Engineer: The target is the very short patch repair endonuclease from Pseudomonadota, possibly one domain of it, an enzyme that nicks DNA beside T:G mismatches. The binder is a 68-residue minibinder. Here are both sequences.
Target: MSDTLSVLERSRLMSRIHSKDTQPEMIVRRIAHKDGYRYRLHVGDLPGKPDLVFPSRRKVIFVHGCFWHGHDGCALAHQPQSNQEFWLAKLKGNKLRDSSALEQLAILGWKALVIWECELKDTDAVQRKIRSFLD
Starting binder: QVRIKDIYVDDGMVPMIAENGHMAMMTIDPEMQELLDMAAEGKDLSEETLQKIEAVFRRLIRMLEAQQ

Here is the predicted structure of the unmutated complex.
Amino acid sequence: MSDTLSVLERSRLMSRIHSKDTQPEMIVRRIAHKDGYRYRLHVGDLPGKPDLVFPSRRKVIFVHGCFWHGHDGCALAHQPQSNQEFWLAKLKGNKLRDSSALEQLAILGWKALVIWECELKDTDAVQRKIRSFLD
Amino acid sequence: QVRIKDIYVDDGMVPMIAENGHMAMMTIDPEMQELLDMAAEGKDLSEETLQKIEAVFRRLIRMLEAQQ
């Protein structure tokens, strides 16, 4: 690798960045907003810090990145090829926190929906899922 | 040459996945986390900021190349 990246190489790499508050969450927010559902973001007191919170309905939506949350059987859930012990422990910990958060929310009387990153290729299906869940 | 498939940024960590399935990872401070979040959102970034982000990419790519 050279000491610098070409303009094209840098631009390509920038396009491959996946962040928590980027495309997947924004798509779900747009769908909920267009359908007229009012939500709040980043309510820190709820277990798991849900991505969308609907307080009047006592419902939350999580938008899970398939890699970070270990989506079983999913092409976007890359298996680590190096540092496997660290990554397996990290992903297992994330899965345990996810399960614990859902259980804690249920005890508190909240219902939760999980939308996976890979589901967003079919936004109509996601829209129907959100409507069914929130109504 | 290593071809990059995906780069993830969350919780102060940046895993970079190559198309052959190999992965490199590094940790970043909160300042770099914010810059990478801005890049992922497609915001206009100064050349100085782009160079800082490029340095992270080069480090990860070197780690992937070392696995070959």
How does the starting design sit?

Analyst: Structures and outcomes here are all computed; no experiment stands behind them. In the model, three binder strands come first, then two helices. Strand 1 pairs backbone to backbone with target R16 and H18, and its D6 forms a salt bridge with R16. Strands 2 and 3 lie against a broad aromatic patch: target F67, W68, F86 and W87. Helix 2 places F57 among target L5, L13, M14 and I17, while its E47 and E54 pair with target R10. Helix 1 reaches target S19 through D37.

Engineer: The first candidate carries P to A at position 15, on strand 2. What is P15 doing, and what follows?

Analyst: P15 rests against target F67, W68 and W87. With alanine there, the candidate is expected to be a stronger binder, so it becomes the parent. A15 keeps F67 and W68 but gives up W87. Nearby, I17 reaches F67, G21 pairs backbone to backbone with target Q81, and H22 meets S82, though D11 loses its salt bridge with target K90. Perhaps the smaller side chain lets the neighboring strands settle closer.

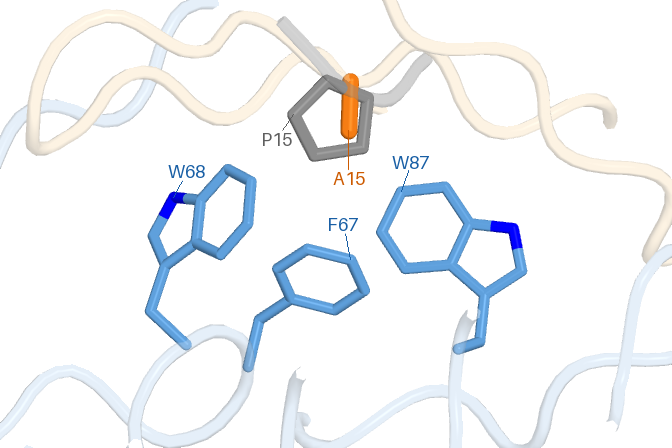
P to A at position 15, with the old side chain in gray, the new one in orange and target residues F67, W68 and W87 in blue. In every panel, a dashed line is a polar contact in that particular model; some don't hold up in repeat predictions, and the text doesn't count them.

Engineer: Next is V to R at position 9, in strand 1. What does V9 contribute?

Analyst: Its backbone pairs with the backbone of target H18. Computed binding goes down with arginine, and the parent stays. R9 lies against target I17 and its side chain bonds to the H18 backbone, but the backbone pairing is gone. So are K5's backbone bond and D6's salt bridge, both to target R16, and D37's bond to S19. A long, charged side chain probably disturbs this strand more than its own new contacts repay.

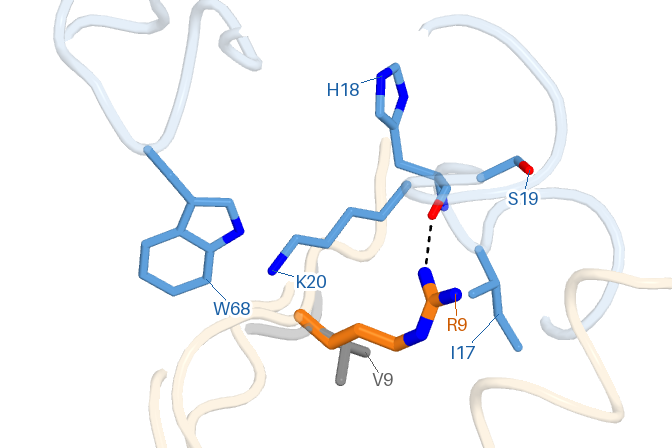
V to R at position 9, shown with target residues I17, H18, S19, K20 and W68.

Engineer: What about A to K at position 24, on strand 3?

Analyst: A24 only grazes target W87. The substitution leaves predicted binding about level, so the parent is kept. K24 has the same faint contact, and H22 loses its touch on target S82. With so little resting on this position, a small effect is unsurprising.

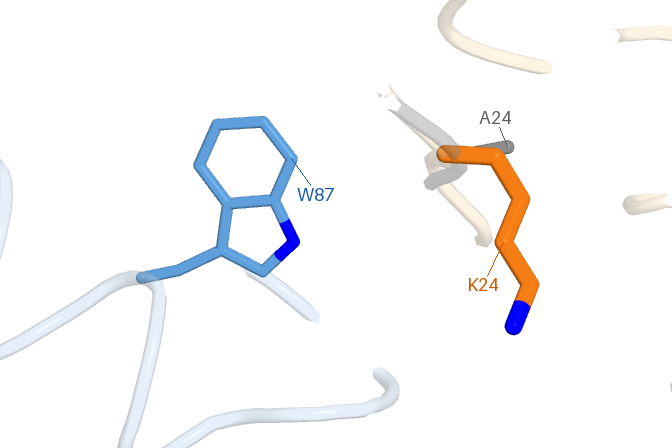
A to K at position 24, shown with target residue W87.

Engineer: Now F to R at position 57, on helix 2. F57 fills the space between target L5, L13, M14 and I17. Does arginine serve there?

Analyst: This candidate is expected to be a weaker binder, and it is not carried forward. R57 holds on to L13 alone. I4 loses its contacts with target R12 and L13, and D6 loses its salt bridge with R16. Two gains, D11 with target K90 and the M23 backbone with N83, don't appear to compensate. The likely reason is charge: arginine suits a greasy pocket poorly.

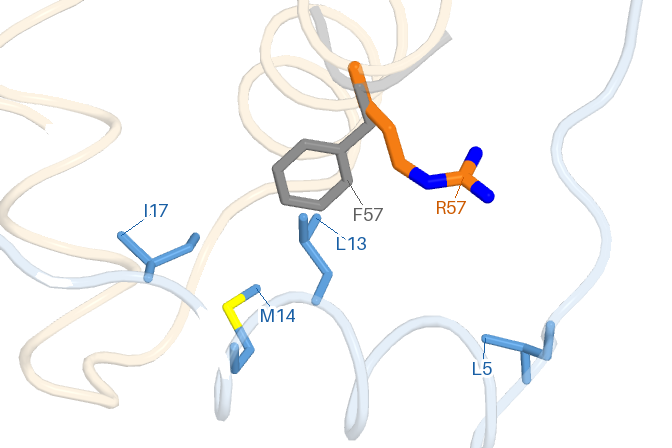
F to R at position 57, shown with target residues L5, L13, M14 and I17.

Engineer: One helical turn or so earlier is L50, against target R10 and M14. What does L to I do there?

Analyst: Predicted binding hardly moves, and the parent stands. I50 still meets R10 but no longer M14. The two side chains are alike in size and greasiness, which fits so small a change.

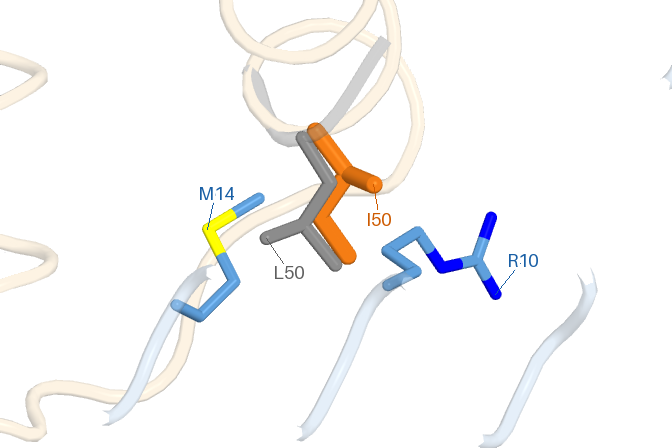
L to I at position 50, shown with target residues R10 and M14.

Engineer: The next candidate makes two substitutions: L to E at position 50 and F to L at position 57. The old residues touch R10 and M14, and the L5, L13, M14 and I17 pocket. How does the pair fare?

Analyst: It comes out roughly even with the parent, which remains in place. E50 adds a salt bridge with target R10, while L57 keeps only L13. I4's backbone bond shifts from target R12 to R16, A40 reaches H18, and D6 loses its salt bridge with R16. A gain at one position may offset a loss at the other, but the pair can't show that.

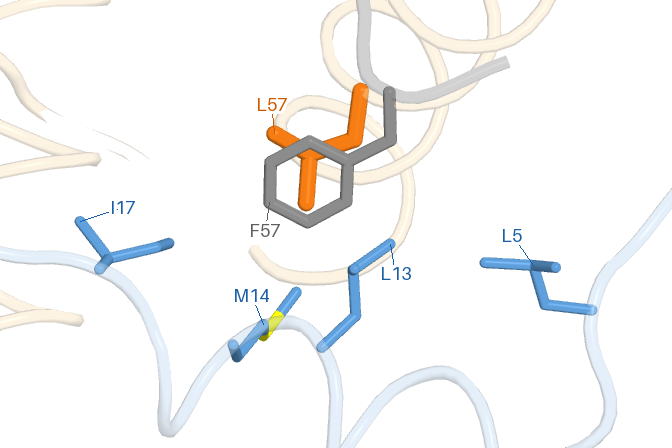
F to L at position 57, shown with target residues L5, L13, M14 and I17.

Engineer: Another pair: A to L at position 15 and E to L at position 54. A15 touches target F67 and W68; E54 has a salt bridge with R10 and a side-chain bond to the L5 backbone. What happens?

Analyst: The double substitution is predicted to destabilize the complex, so the parent is unchanged. L15 trades W68 for W87. L54 still lies against R10, but without the salt bridge or any hold on L5. D6 loses R16 as well, H22 loses S82, and M23 loses H78. Losing the negative charge opposite R10 is a plausible cause, though the larger side chain at 15 could share the blame.

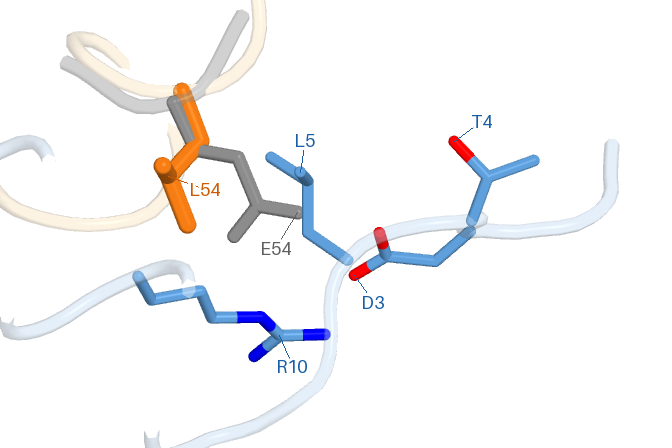
E to L at position 54, shown with target residues D3, T4, L5 and R10.

Engineer: Then M to Q at position 13, on strand 2. In the parent, M13 lies against target W68. Does a polar side chain work there?

Analyst: Computed binding goes up, and Q13 enters the parent. It stays against W68 and adds a hydrogen bond to target K90, which M25 now touches too. Glutamine can probably satisfy the charged lysine in a way methionine can't.

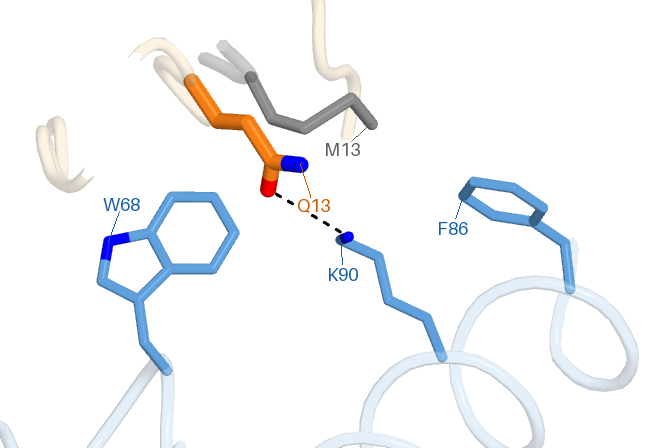
M to Q at position 13, shown with target residues W68, F86 and K90.

Engineer: Back to position 50, with L to R. L50 still touches target R10 and M14. What does the model say?

Analyst: No real change is expected, and the parent holds. R50 keeps both contacts, while D6 loses its hydrogen bond to target H78. The long side chain can evidently still cover the same two residues.

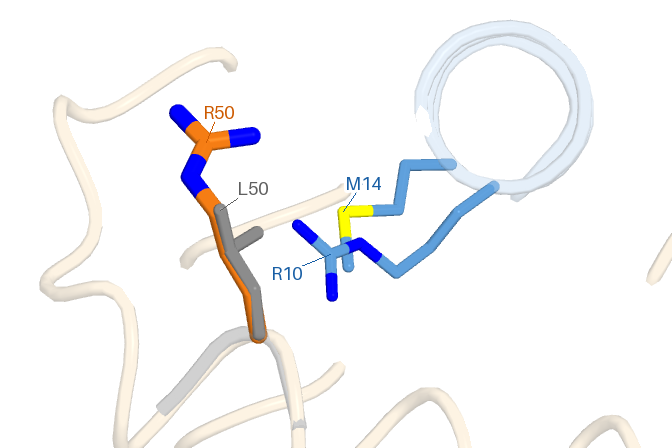
L to R at position 50, shown with target residues R10 and M14.

Engineer: And L to K at the same position, against the same two residues?

Analyst: Again the prediction is near parity, and the parent stays. K50 touches both R10 and M14, yet puts a positive charge close to R10. The contacts don't explain why that carries no visible penalty.

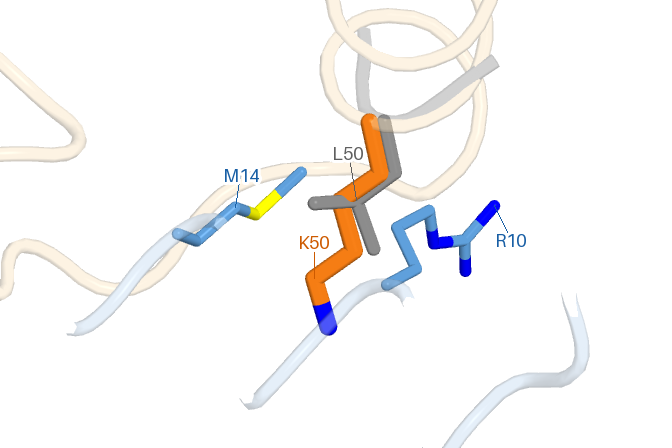
L to K at position 50, shown with target residues R10 and M14.

Engineer: What if L50, with its R10 and M14 contacts, is cut back to A?

Analyst: The candidate is modelled as an equal of the parent, which is retained. A50 reaches only R10, but A39 and L45 both move onto target M14. That neighboring cover may make up for the shorter side chain.

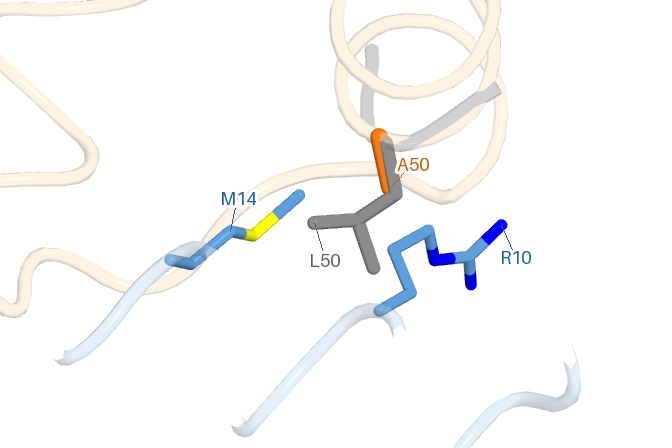
L to A at position 50, shown with target residues R10 and M14.

Engineer: On helix 1, D37 hydrogen-bonds to target S19. What does D to M do?

Analyst: Predicted binding is about the same, so M37 is not adopted. It gives up S19 and lies against target D21 and T22. V9's backbone picks up S19, A39 gains M14, and M25 loses W68. New greasy contact may roughly balance the lost hydrogen bond.

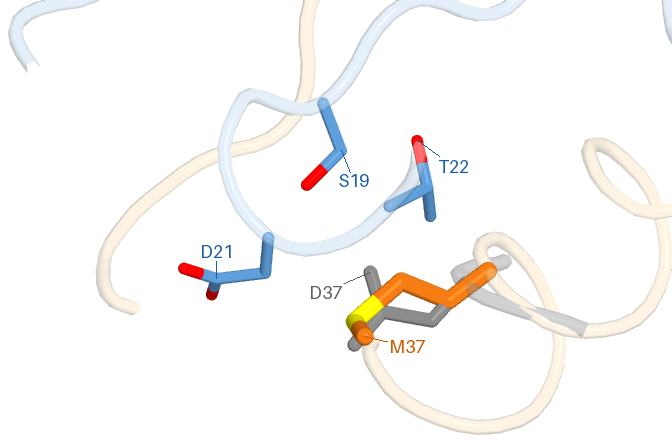
D to M at position 37, shown with target residues S19, D21 and T22.

Engineer: And D to N at that position, starting from the same S19 bond?

Analyst: This one is predicted to stabilize the complex, and N37 joins the parent. It keeps the S19 bond and adds contact with T22. Q33 now hydrogen-bonds to target D21, although M25 loses W68. Asparagine stays polar while removing a negative charge from the neighborhood of D21, which probably helps.

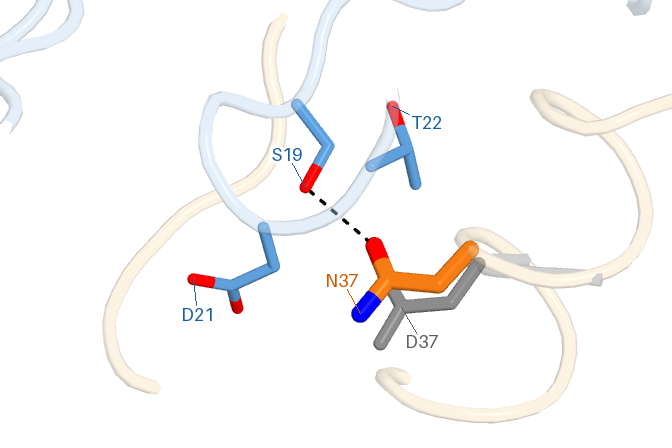
D to N at position 37, shown with target residues S19, D21 and T22.

Engineer: On strand 3, M23 covers target F67, H78, P80 and W87, and its backbone bonds to S82. Is M to Q tolerated?

Analyst: The model expects a weaker binder, so methionine stays in the parent. Q23 keeps P80, W87 and the backbone bond, but drops F67 and H78; M25's renewed contact with W68 doesn't make up for it. A polar side chain likely suits this mostly aromatic surface less well.

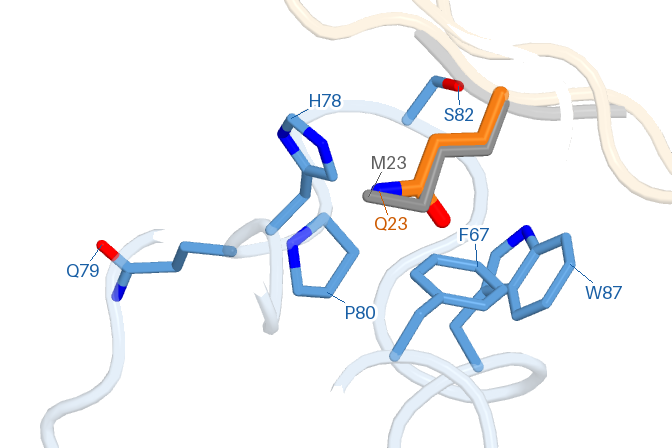
M to Q at position 23, shown with target residues F67, H78, Q79, P80, S82 and W87.

Engineer: Next come I to V at position 17 and E to L at position 41, together. I17 touches target F67 and H78; E41 touches T22. Any effect?

Analyst: Computed binding goes up, and both substitutions pass into the parent. Yet V17 and L41 touch exactly what their predecessors did. The contacts don't explain the gain, and nothing separates the two contributions.

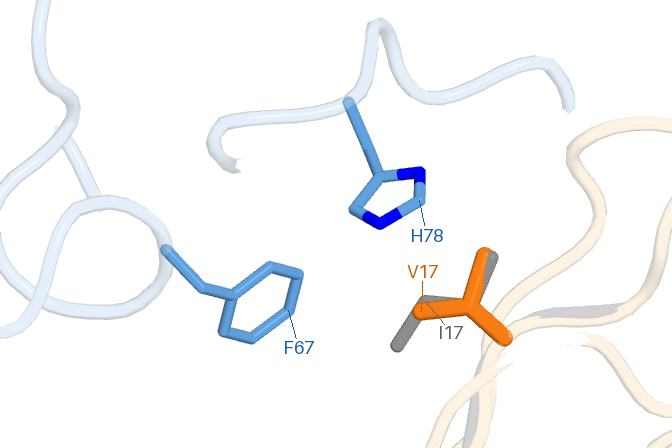
I to V at position 17, shown with target residues F67 and H78.

Engineer: Now N to Y at position 37, where N37 bonds to S19 and touches T22. Does an aromatic ring add anything?

Analyst: It is expected to be a weaker binder, and N37 stays. Y37 spreads over target S19, D21 and T22 and bonds to D21, but loses the S19 bond. Q33 loses D21, D10 loses K20, and M23's backbone loses S82. The bulkier side chain probably crowds out its neighbors' contacts.

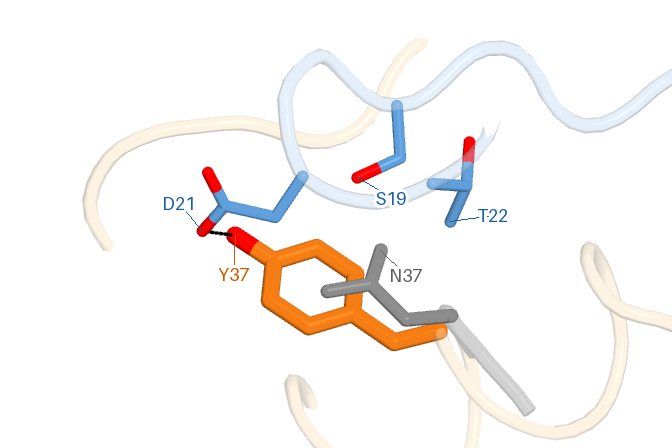
N to Y at position 37, shown with target residues S19, D21 and T22.

Engineer: Which design comes out on top, then?

Analyst: The parent as it now stands, carrying P15A, M13Q, D37N, I17V and E41L. It is predicted to bind far more strongly than the starting design.
Final binder: QVRIKDIYVDDGQVAMVAENGHMAMMTIDPEMQELLNMAALGKDLSEETLQKIEAVFRRLIRMLEAQQ

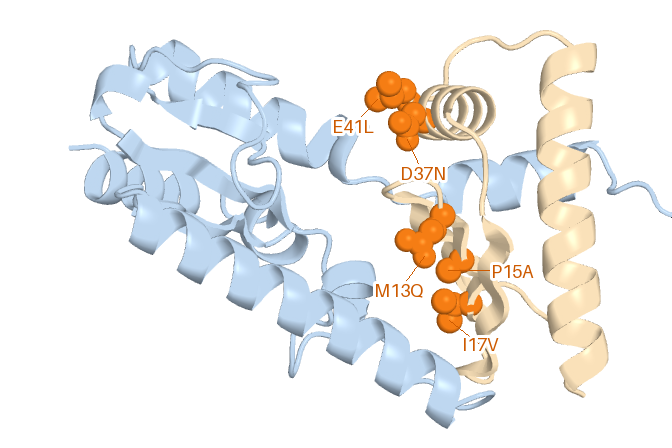
The whole final complex, with the target in pale blue, the binder in pale orange and the side chains that differ from the start as orange spheres.

Engineer: What does this target want from a binder?

Analyst: The predictions favor a greasy, aromatic side chain at 57, within the target's L5, L13, M14 and I17 pocket. Arginine fails there in the model; leucine is tested only alongside L50E, so its own effect is unknown. Position 23 favors methionine over glutamine against F67, H78, P80 and W87. At 13, beside W68 and K90, glutamine is preferred to methionine.

Small suits position 15: alanine improves on proline, while leucine appears only in a weaker pair. Position 37 favors a compact, polar, uncharged side chain that holds S19; aspartate and methionine are predicted to do less well, and so is tyrosine. Strand 1 should keep its backbone pairing with R16 and H18, so a bulky charge at 9 is best avoided.

Acids facing R10 and R16 look worth keeping, at 54 and 6 especially, though E54 is replaced only in a pair and D6 is never substituted. Positions 50 and 24 are forgiving, which leaves them free for other needs. V17 and L41 are favored together, with their separate shares unresolved.